Q: The target is a CSD domain-containing protein from Candidatus Kaiserbacteria.

Target sequence: MALERGVVKFFNDEKGYGFLITGEDEELFFHRRNGREVTQAADGALSLSYEPLPKGTCPKTYRTVLFERGRDAKGPVAERWGFDPNPKPCIKINWKGQGGHKYWPKVARPGST

Starting minibinder sequence: STEELYELLEGLGEEIDLEEIAEEAKEYIENMSADELEDLMNKVSNIMFDIMYENGEVSDAVLDAASEIMEAAQDKYDERLLEEQ

Predicted complex (target, then binder):
């Protein structure tokens, strides 16, 4: 499984899910239950372990995550994800997009059409 | 102080002196740590979510002010990450 990088755009702690955004400005759904500890091999390679993150994990906005891409009926998802242990600037969220509405309140109405 | 900053940010919902709110917030950002900047960005996101939840929308002026704060915060956060390398 190839690992991709994204940043947390928004996370709803009460519902346990949010959206991350990639360097290509793509949003992916992610859920707390699919969070995993990240391990680093001796050569520096990063991988997601089978060890789940703590139940109370609350990803903050702009935290860098590593994830495995997937897709479900609602769109692209991070099937497993974890915190990048050595984050570096690689992705910026464009908060001032045209109208801006596209990036701000998307997570307020999950499943809404 | 951080508390003064967060009281200032609550003013985003008042739509009064939005340019001043953004300018003052940027001054605070210059001296904040990576951890403080994470908390700041999370706070602004929650304020914007609350405005949208209560009103069903957010004005372009409020969105612009919040976006200026968020972009400054993420730029400074990235700076802090590079300092740790």
């Amino acid at each position: 499984m190839a690992l991709e990088r994204g940043v947390v755009k928004f996370f709803n702690d009460e519902k346990g899910y949010g959206f991350l955004i990639t360097g290509e400005d793509e949003e992916l759904f992610f859920h707390r239950r699919n969070g995993r500890e990240v391990t680093q091999a001796a050569d520096g390679a990063l991988s997601l372990s089978y060890e789940p993150l703590p139940k109370g994990t609350c990803p903050k906005t702009y935290r860098t995550v590593l994830f495995e891409r997937g897709r479900d009926a609602k769109g692209p998802v991070a099937e497993r994800w974890g915190f990048d242990p050595n984050p570096k600037p690689c992705i910026k969220i464009n908060w001032k997009g045209q109208g801006g509405h596209k990036y701000w309140p998307k997570v307020a109405r999950p499943g809404s059409t | 102080s951080t508390e003064e900053l967060y009281e200032l940010l609550e003013g985003l919902g008042e739509e009064i002196d939005l340019e001043e709110i953004a300018e003052e917030a940027k001054e605070y950002i210059e001296n904040m740590s990576a951890d403080e900047l994470e908390d700041l960005m999370n706070k602004v996101s929650n304020i914007m979510f609350d405005i949208m939840y209560e009103n069903g929308e957010v004005s372009d002026a409020v969105l612009d002010a919040a976006s200026e704060i968020m972009e400054a915060a993420q730029d400074k956060y990235d700076e802090r990450l590079l300092e740790e390398q």

A: All structures and binding outcomes discussed here are computed predictions, not laboratory measurements.

Q: If the binder carries Tyr77→Phe, in helix 4, how does it fare relative to the starting design?

A: Likely on par. The binder's Tyr77 rests against the target's Tyr62, and phenylalanine keeps that contact. The two side chains differ only by a hydroxyl, which appears to add little here. The starting design remains the best design so far.

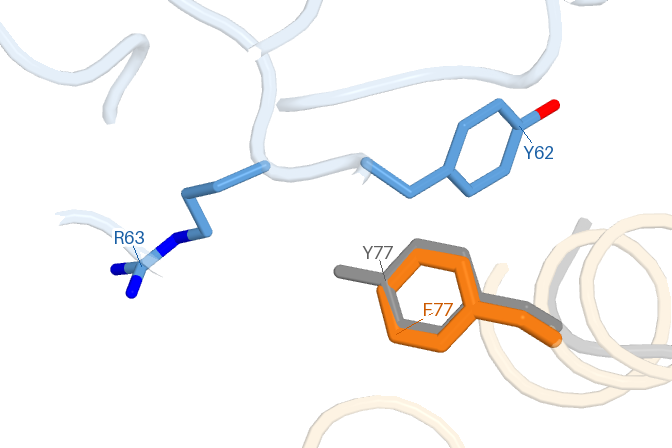
Tyr77→Phe beside target Tyr62 and Arg63, with the old side chain in gray, the new one in orange and target residues in blue. Only one of the repeated predictions is pictured each time, with dashes for its possible hydrogen bonds; some don't hold up in repeat predictions, and the text doesn't count them.

Q: What's the binding verdict on Met48→Ala, in helix 3?

A: No real change is predicted. Alanine, though much shorter, still touches the target's Trp104. Elsewhere, binder Phe49 and Tyr53 pick up target Asn12 and Lys15, and binder Asp60 forms a salt bridge with target Lys106, while contacts with target Arg63 and Pro87 drop away. The long methionine seems dispensable, but the substitution is not kept.

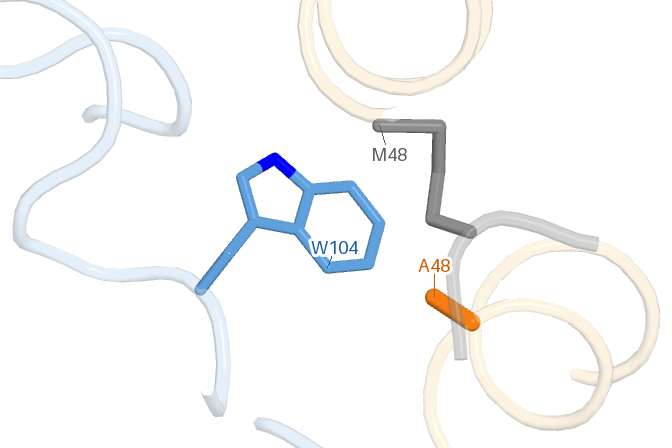
Met48→Ala next to target Trp104.

Q: Good or bad for binding: Met48→Tyr together with Phe49→Met?

A: Neither, by prediction. In helix 3, Tyr48 keeps the contact with target Trp104, adds Pro105 and hydrogen-bonds to that proline's backbone. Met49 stays on target Phe10 but trades Ala108 for Pro105. The extra hydrogen bond brings no net gain, and either substitution could be masking the other's effect. Neither is carried forward.

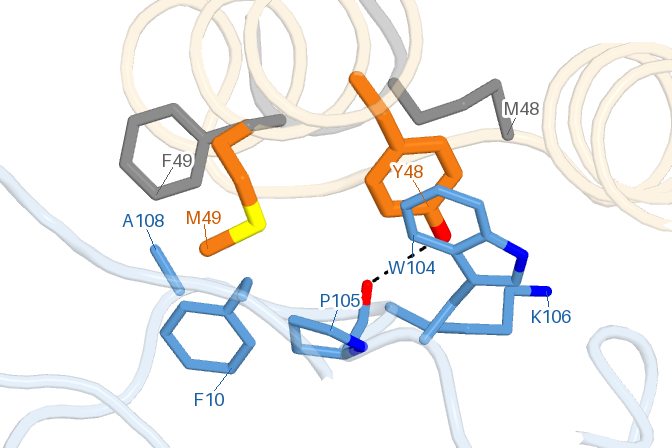
Met48→Tyr and Phe49→Met among target Phe10, Trp104, Pro105 and Ala108.

Q: Would the Met70→Val mutant be expected to bind better or worse than the best design so far?

A: Worse, according to the prediction. Met70, in helix 4, lies against the target's Trp95 and Trp104. The mutant cannot be placed reliably on the target, so its contacts are unknown. Plausibly a short, branched valine cannot reach across those rings as a flexible methionine does, and it also suits a helix less well. Met70 stays.

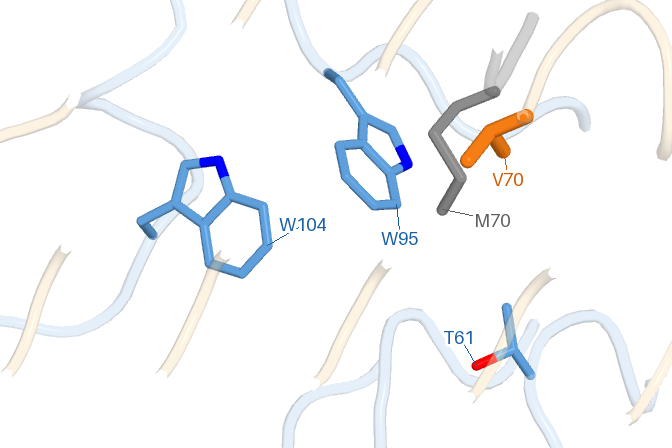
Met70→Val with target Thr61, Trp95 and Trp104.

Q: How does a binder with both Phe49→Tyr and Gln74→Met compare?

A: It is predicted to fare better. Tyr49 keeps target Phe10 and exchanges Ala108 for Trp104 and Pro105. In helix 4, Gln74 hydrogen-bonds to target Trp95 and the backbone of Ile93; methionine gives up those bonds, keeps Tyr62 and nestles against Lys92 and Ile93. Binder Glu71 loses its packing with target Lys96. A closer fit to this largely aromatic surface may outweigh the lost bonds, though neither substitution can take the credit alone. This mutant becomes the best design so far.

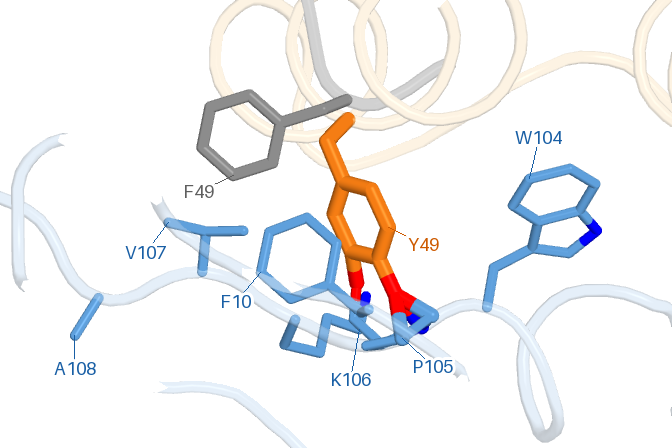
Phe49→Tyr near target Phe10, Trp104, Pro105 and Ala108.

Q: What's the verdict on Asn42→Thr, in helix 3?

A: Favorable, with much stronger predicted binding. Asparagine leans on the target's Lys60, whereas threonine hydrogen-bonds to the backbone of the neighboring Thr61. Binder Met52 also gains contact with target Pro105. A short side chain bonded to backbone leaves little play, so it may seat the whole helix more precisely. Thr42 is carried forward.

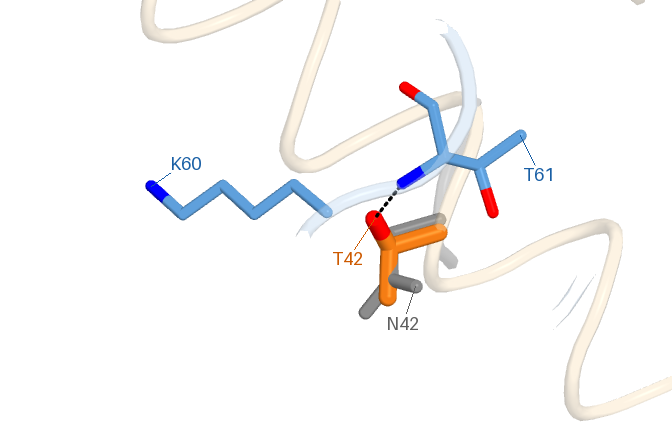
Asn42→Thr beside target Lys60 and Thr61.

Q: Is Tyr53→Arg with Leu63→Lys good or bad for binding?

A: It is expected to be neither. Position 53, in helix 3, has no lasting contact with the target as either residue. In helix 4, Lys63 touches target Trp104 as leucine does and also reaches His101. Lysine's hydrocarbon stem can probably stand in for leucine. The best design so far is unchanged.

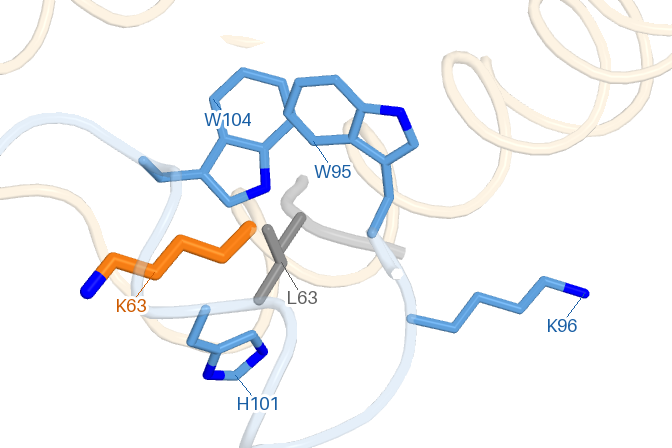
Leu63→Lys with target Trp95, Lys96, His101 and Trp104.

Q: Would the Asn46→Gln mutant be predicted to bind better or worse?

A: About the same, as modelled. Both amides only graze the target's Phe10 and Phe11 from helix 3. The added methylene apparently does too little to turn that into useful packing, and Asn46 stays.

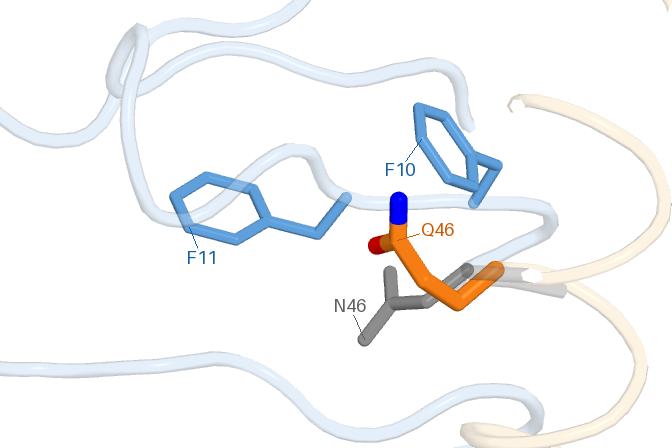
Asn46→Gln near target Phe10 and Phe11.

Q: Were the binder to carry Asp78→His, how would it fare?

A: Likely far worse than the best design so far. Asp78, in helix 4, hydrogen-bonds to target Tyr62, sits against that ring and Pro89, and forms a salt bridge with Lys92. Histidine preserves the hydrogen bond and the packing, but meets the lysine without a negative charge. Binder Leu81 also loses target Pro87. This suggests that the site favors a compact carboxylate, and Asp78 is retained.

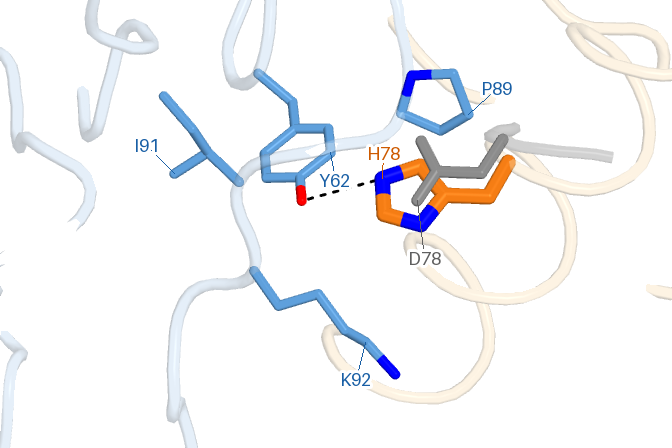
Asp78→His among target Tyr62, Pro89, Ile91 and Lys92.

Q: What's the binding verdict on Tyr49→His plus Leu81→Phe?

A: Unfavorable, with much weaker binding predicted. His49 keeps target Phe10 and Trp104 but no longer reaches Pro105, which binder Met52 loses too. Near the end of helix 4, Phe81 touches target Pro87 and Pro89 as leucine does, but binder Leu82 comes away from Pro89. The smaller, more polar ring at 49 could be responsible, as could the added bulk at 81. Both substitutions are dropped.

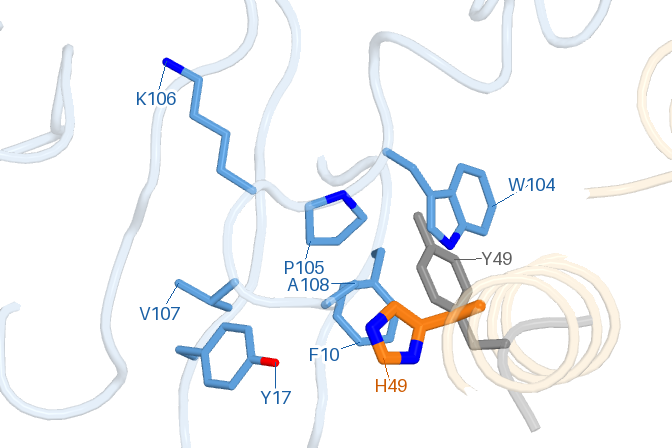
Tyr49→His with target Phe10, Tyr17, Trp104 and Pro105.

Q: Good or bad for binding: Asp78→Pro?

A: Bad, by prediction. Proline still touches target Pro89 but gives up the interactions with Tyr62 and the salt bridge with Lys92. Binder Tyr77 gains contact with target Pro89 as binder Leu82 loses it. The missing carboxylate is again a likely cause, and proline may strain the helix. The contacts do not explain why histidine costs more. Asp78 stays.

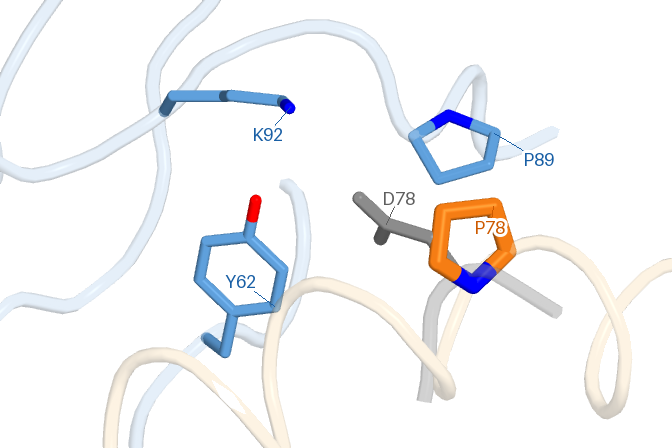
Asp78→Pro beside target Tyr62, Pro89 and Lys92.

Q: Would a mutant with Asp39→Tyr and Met41→Ser be expected to bind better or worse?

A: Far worse, as computed. In helix 3 of the best design so far, Asp39 pairs with the charge of target Lys60, and Met41 lies against target Thr61 and Tyr62. No trustworthy bound arrangement emerges for the mutant. Removing the acid, shrinking the hydrophobic side chain, or both may loosen this part of the helix. Neither substitution is kept.

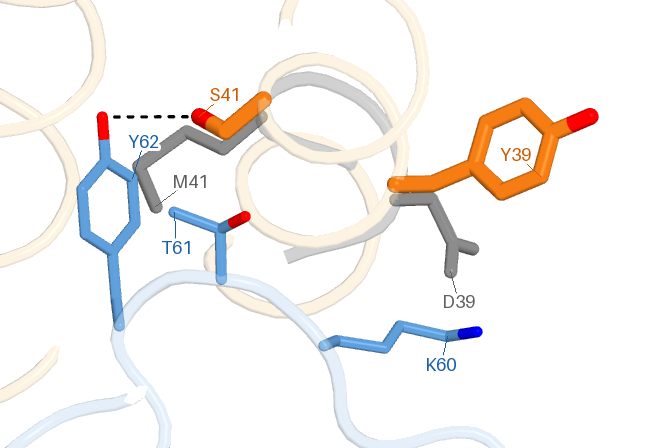
Asp39→Tyr and Met41→Ser near target Lys60, Thr61 and Tyr62.

Q: How does the binder fare with Tyr77→Gln and Asp78→Glu?

A: Likely far worse. Both original residues engage target Tyr62, and the mutant's position is too uncertain to read new contacts from. Glutamate retains the charge, but its extra length may spoil the fit between target Tyr62 and Lys92. Losing the aromatic ring at 77 could equally be the cause. The pair is discarded.

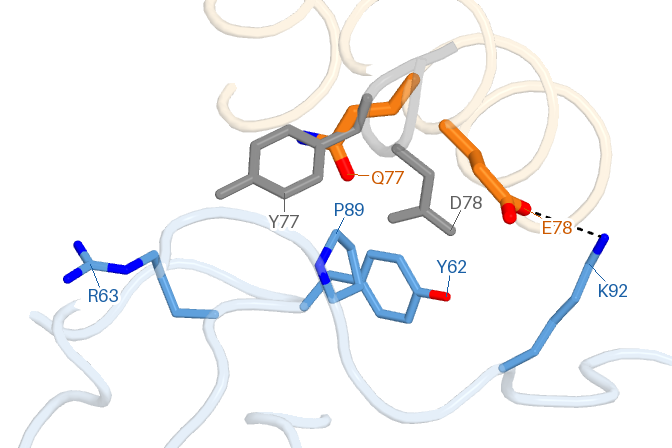
Tyr77→Gln and Asp78→Glu with target Tyr62, Arg63, Pro89 and Lys92.

Q: What's the verdict on Leu8→Met combined with Met52→Lys?

A: Favorable: stronger binding is predicted. Position 8, in helix 1, makes no consistent contact with the target before or after. In helix 3, Met52 rests on target Pro105, while Lys52 only brushes Trp104. These contacts do not account for the gain, and it cannot be assigned to one substitution. Both enter the best design so far.

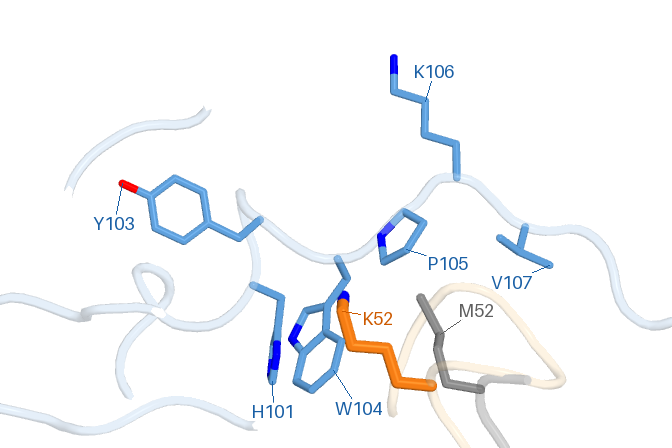
Met52→Lys near target His101, Tyr103, Trp104 and Pro105.

Q: Is Glu71→Met, in helix 4, good or bad for binding?

A: Neither, in the prediction. Glutamate only skims the target's Trp95 and Lys96, and methionine finds no stable partner. A hydrophobic side chain presumably helps only where it can settle against something. Glu71 stays.

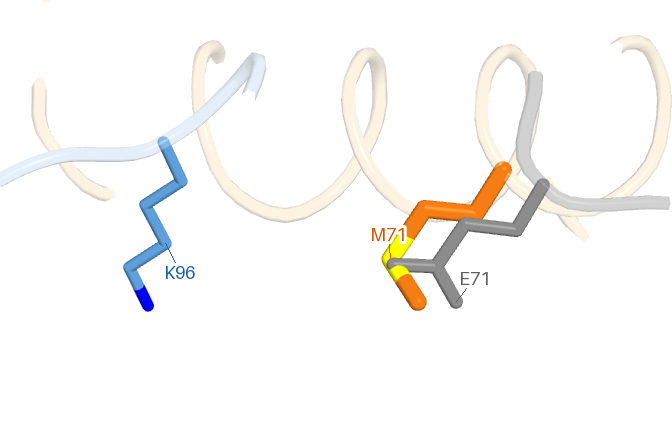
Glu71→Met beside target Lys96.

Q: Would the mutant with Met41→His and Lys52→Phe fare better or worse than the best design so far?

A: Much worse is the prediction. Met41 sits against target Thr61 and Tyr62, whereas Lys52 hardly meets target Trp104. The mutant has no dependable bound structure. Both mutants that replace Met41 fare very poorly, which points toward that methionine, but each carries a second substitution, so this remains an inference. Neither substitution is adopted.

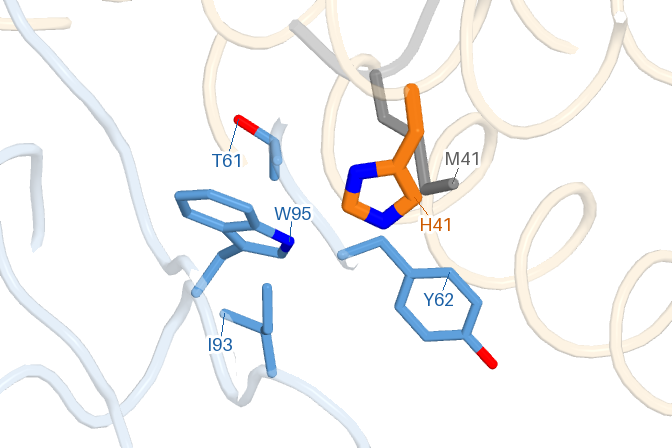
Met41→His among target Thr61, Tyr62, Ile93 and Trp95.

Q: With Glu54→Ser, how does the binder compare with the best design so far?

A: Likely on par. From helix 3, glutamate makes only glancing contact with target Arg109, and serine is similarly faint against target Val107, Ala108 and Pro110. Despite the nearby arginine, the negative charge seems to contribute little. Glu54 remains.

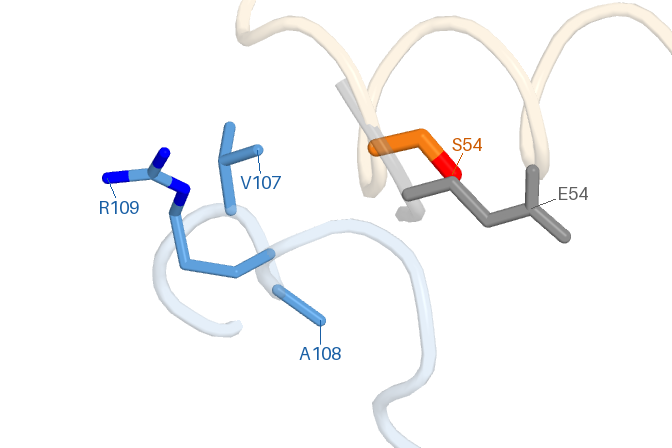
Glu54→Ser near target Val107, Ala108 and Arg109.

Q: What's the binding verdict on Glu71→Gly and Leu81→Ile, both in helix 4?

A: Indifferent, with no real change expected. Gly71 loses the faint contacts with target Trp95 and Lys96. Leu81 lies along target Pro87, Lys88 and Pro89, whereas isoleucine just grazes Pro87, and binder Met74 loses target Trp95. These contacts appear expendable, at least in this combination. The substitutions are not carried forward.

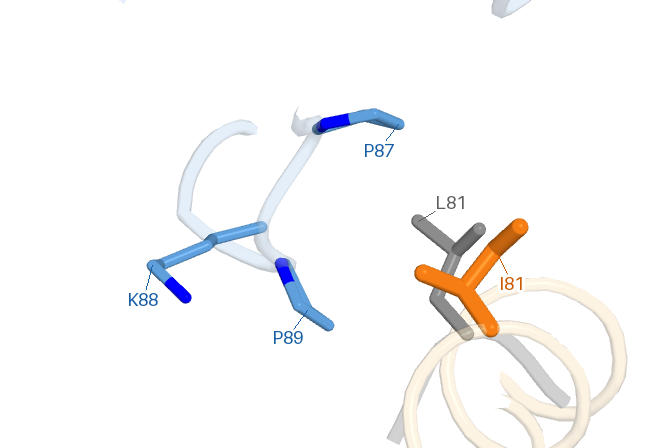
Leu81→Ile beside target Pro87, Lys88 and Pro89.

Q: Which design is best overall?

A: The one carrying Leu8→Met, Asn42→Thr, Phe49→Tyr, Met52→Lys and Gln74→Met. It is predicted to bind far better than the starting design, and its interface is modelled with confidence.

Its sequence is: STEELYEMLEGLGEEIDLEEIAEEAKEYIENMSADELEDLMTKVSNIMYDIKYENGEVSDAVLDAASEIMEAAMDKYDERLLEEQ

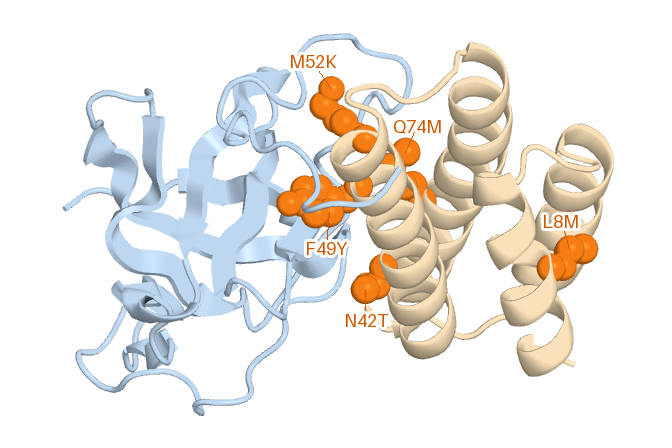
The whole complex, with the target in pale blue, the binder in pale orange and side chains that differ from the start as orange spheres.

Q: What does this target want from a binder?

A: The predictions favor flexible hydrophobic side chains against the target's aromatic rings, flanked by short, well-placed polar groups, all presented by helices 3 and 4. Binder Met41 covers target Thr61 and Tyr62, binder Met70 meets target Trp95, and binder Met74 spans target Tyr62, Lys92, Ile93 and Trp95. Binder Tyr49 lies against target Phe10 and Trp104 and hydrogen-bonds to Asn12. Of these binder positions, only 70 is changed on its own, so the case for the others is less direct.

The clearest polar preferences are threonine at binder position 42, bonded to the backbone of target Thr61, and aspartate at 78, linking target Tyr62 and Lys92. Binder Glu38, Asp39 and Asp75 add salt bridges to target Arg63, Lys60 and Lys92, respectively, though their separate worth is unknown. Binder Met8 and Lys52 are favored as a pair, for no evident reason.

The predictions argue against valine at binder position 70 and histidine or proline at 78. They also disfavor the paired substitutions that remove Met41, that put histidine at 49 with phenylalanine at 81, or that put glutamine at 77 with glutamate at 78. The substitutions at the fringe, at 46, 53, 54 and 71, leave predicted binding about where it is.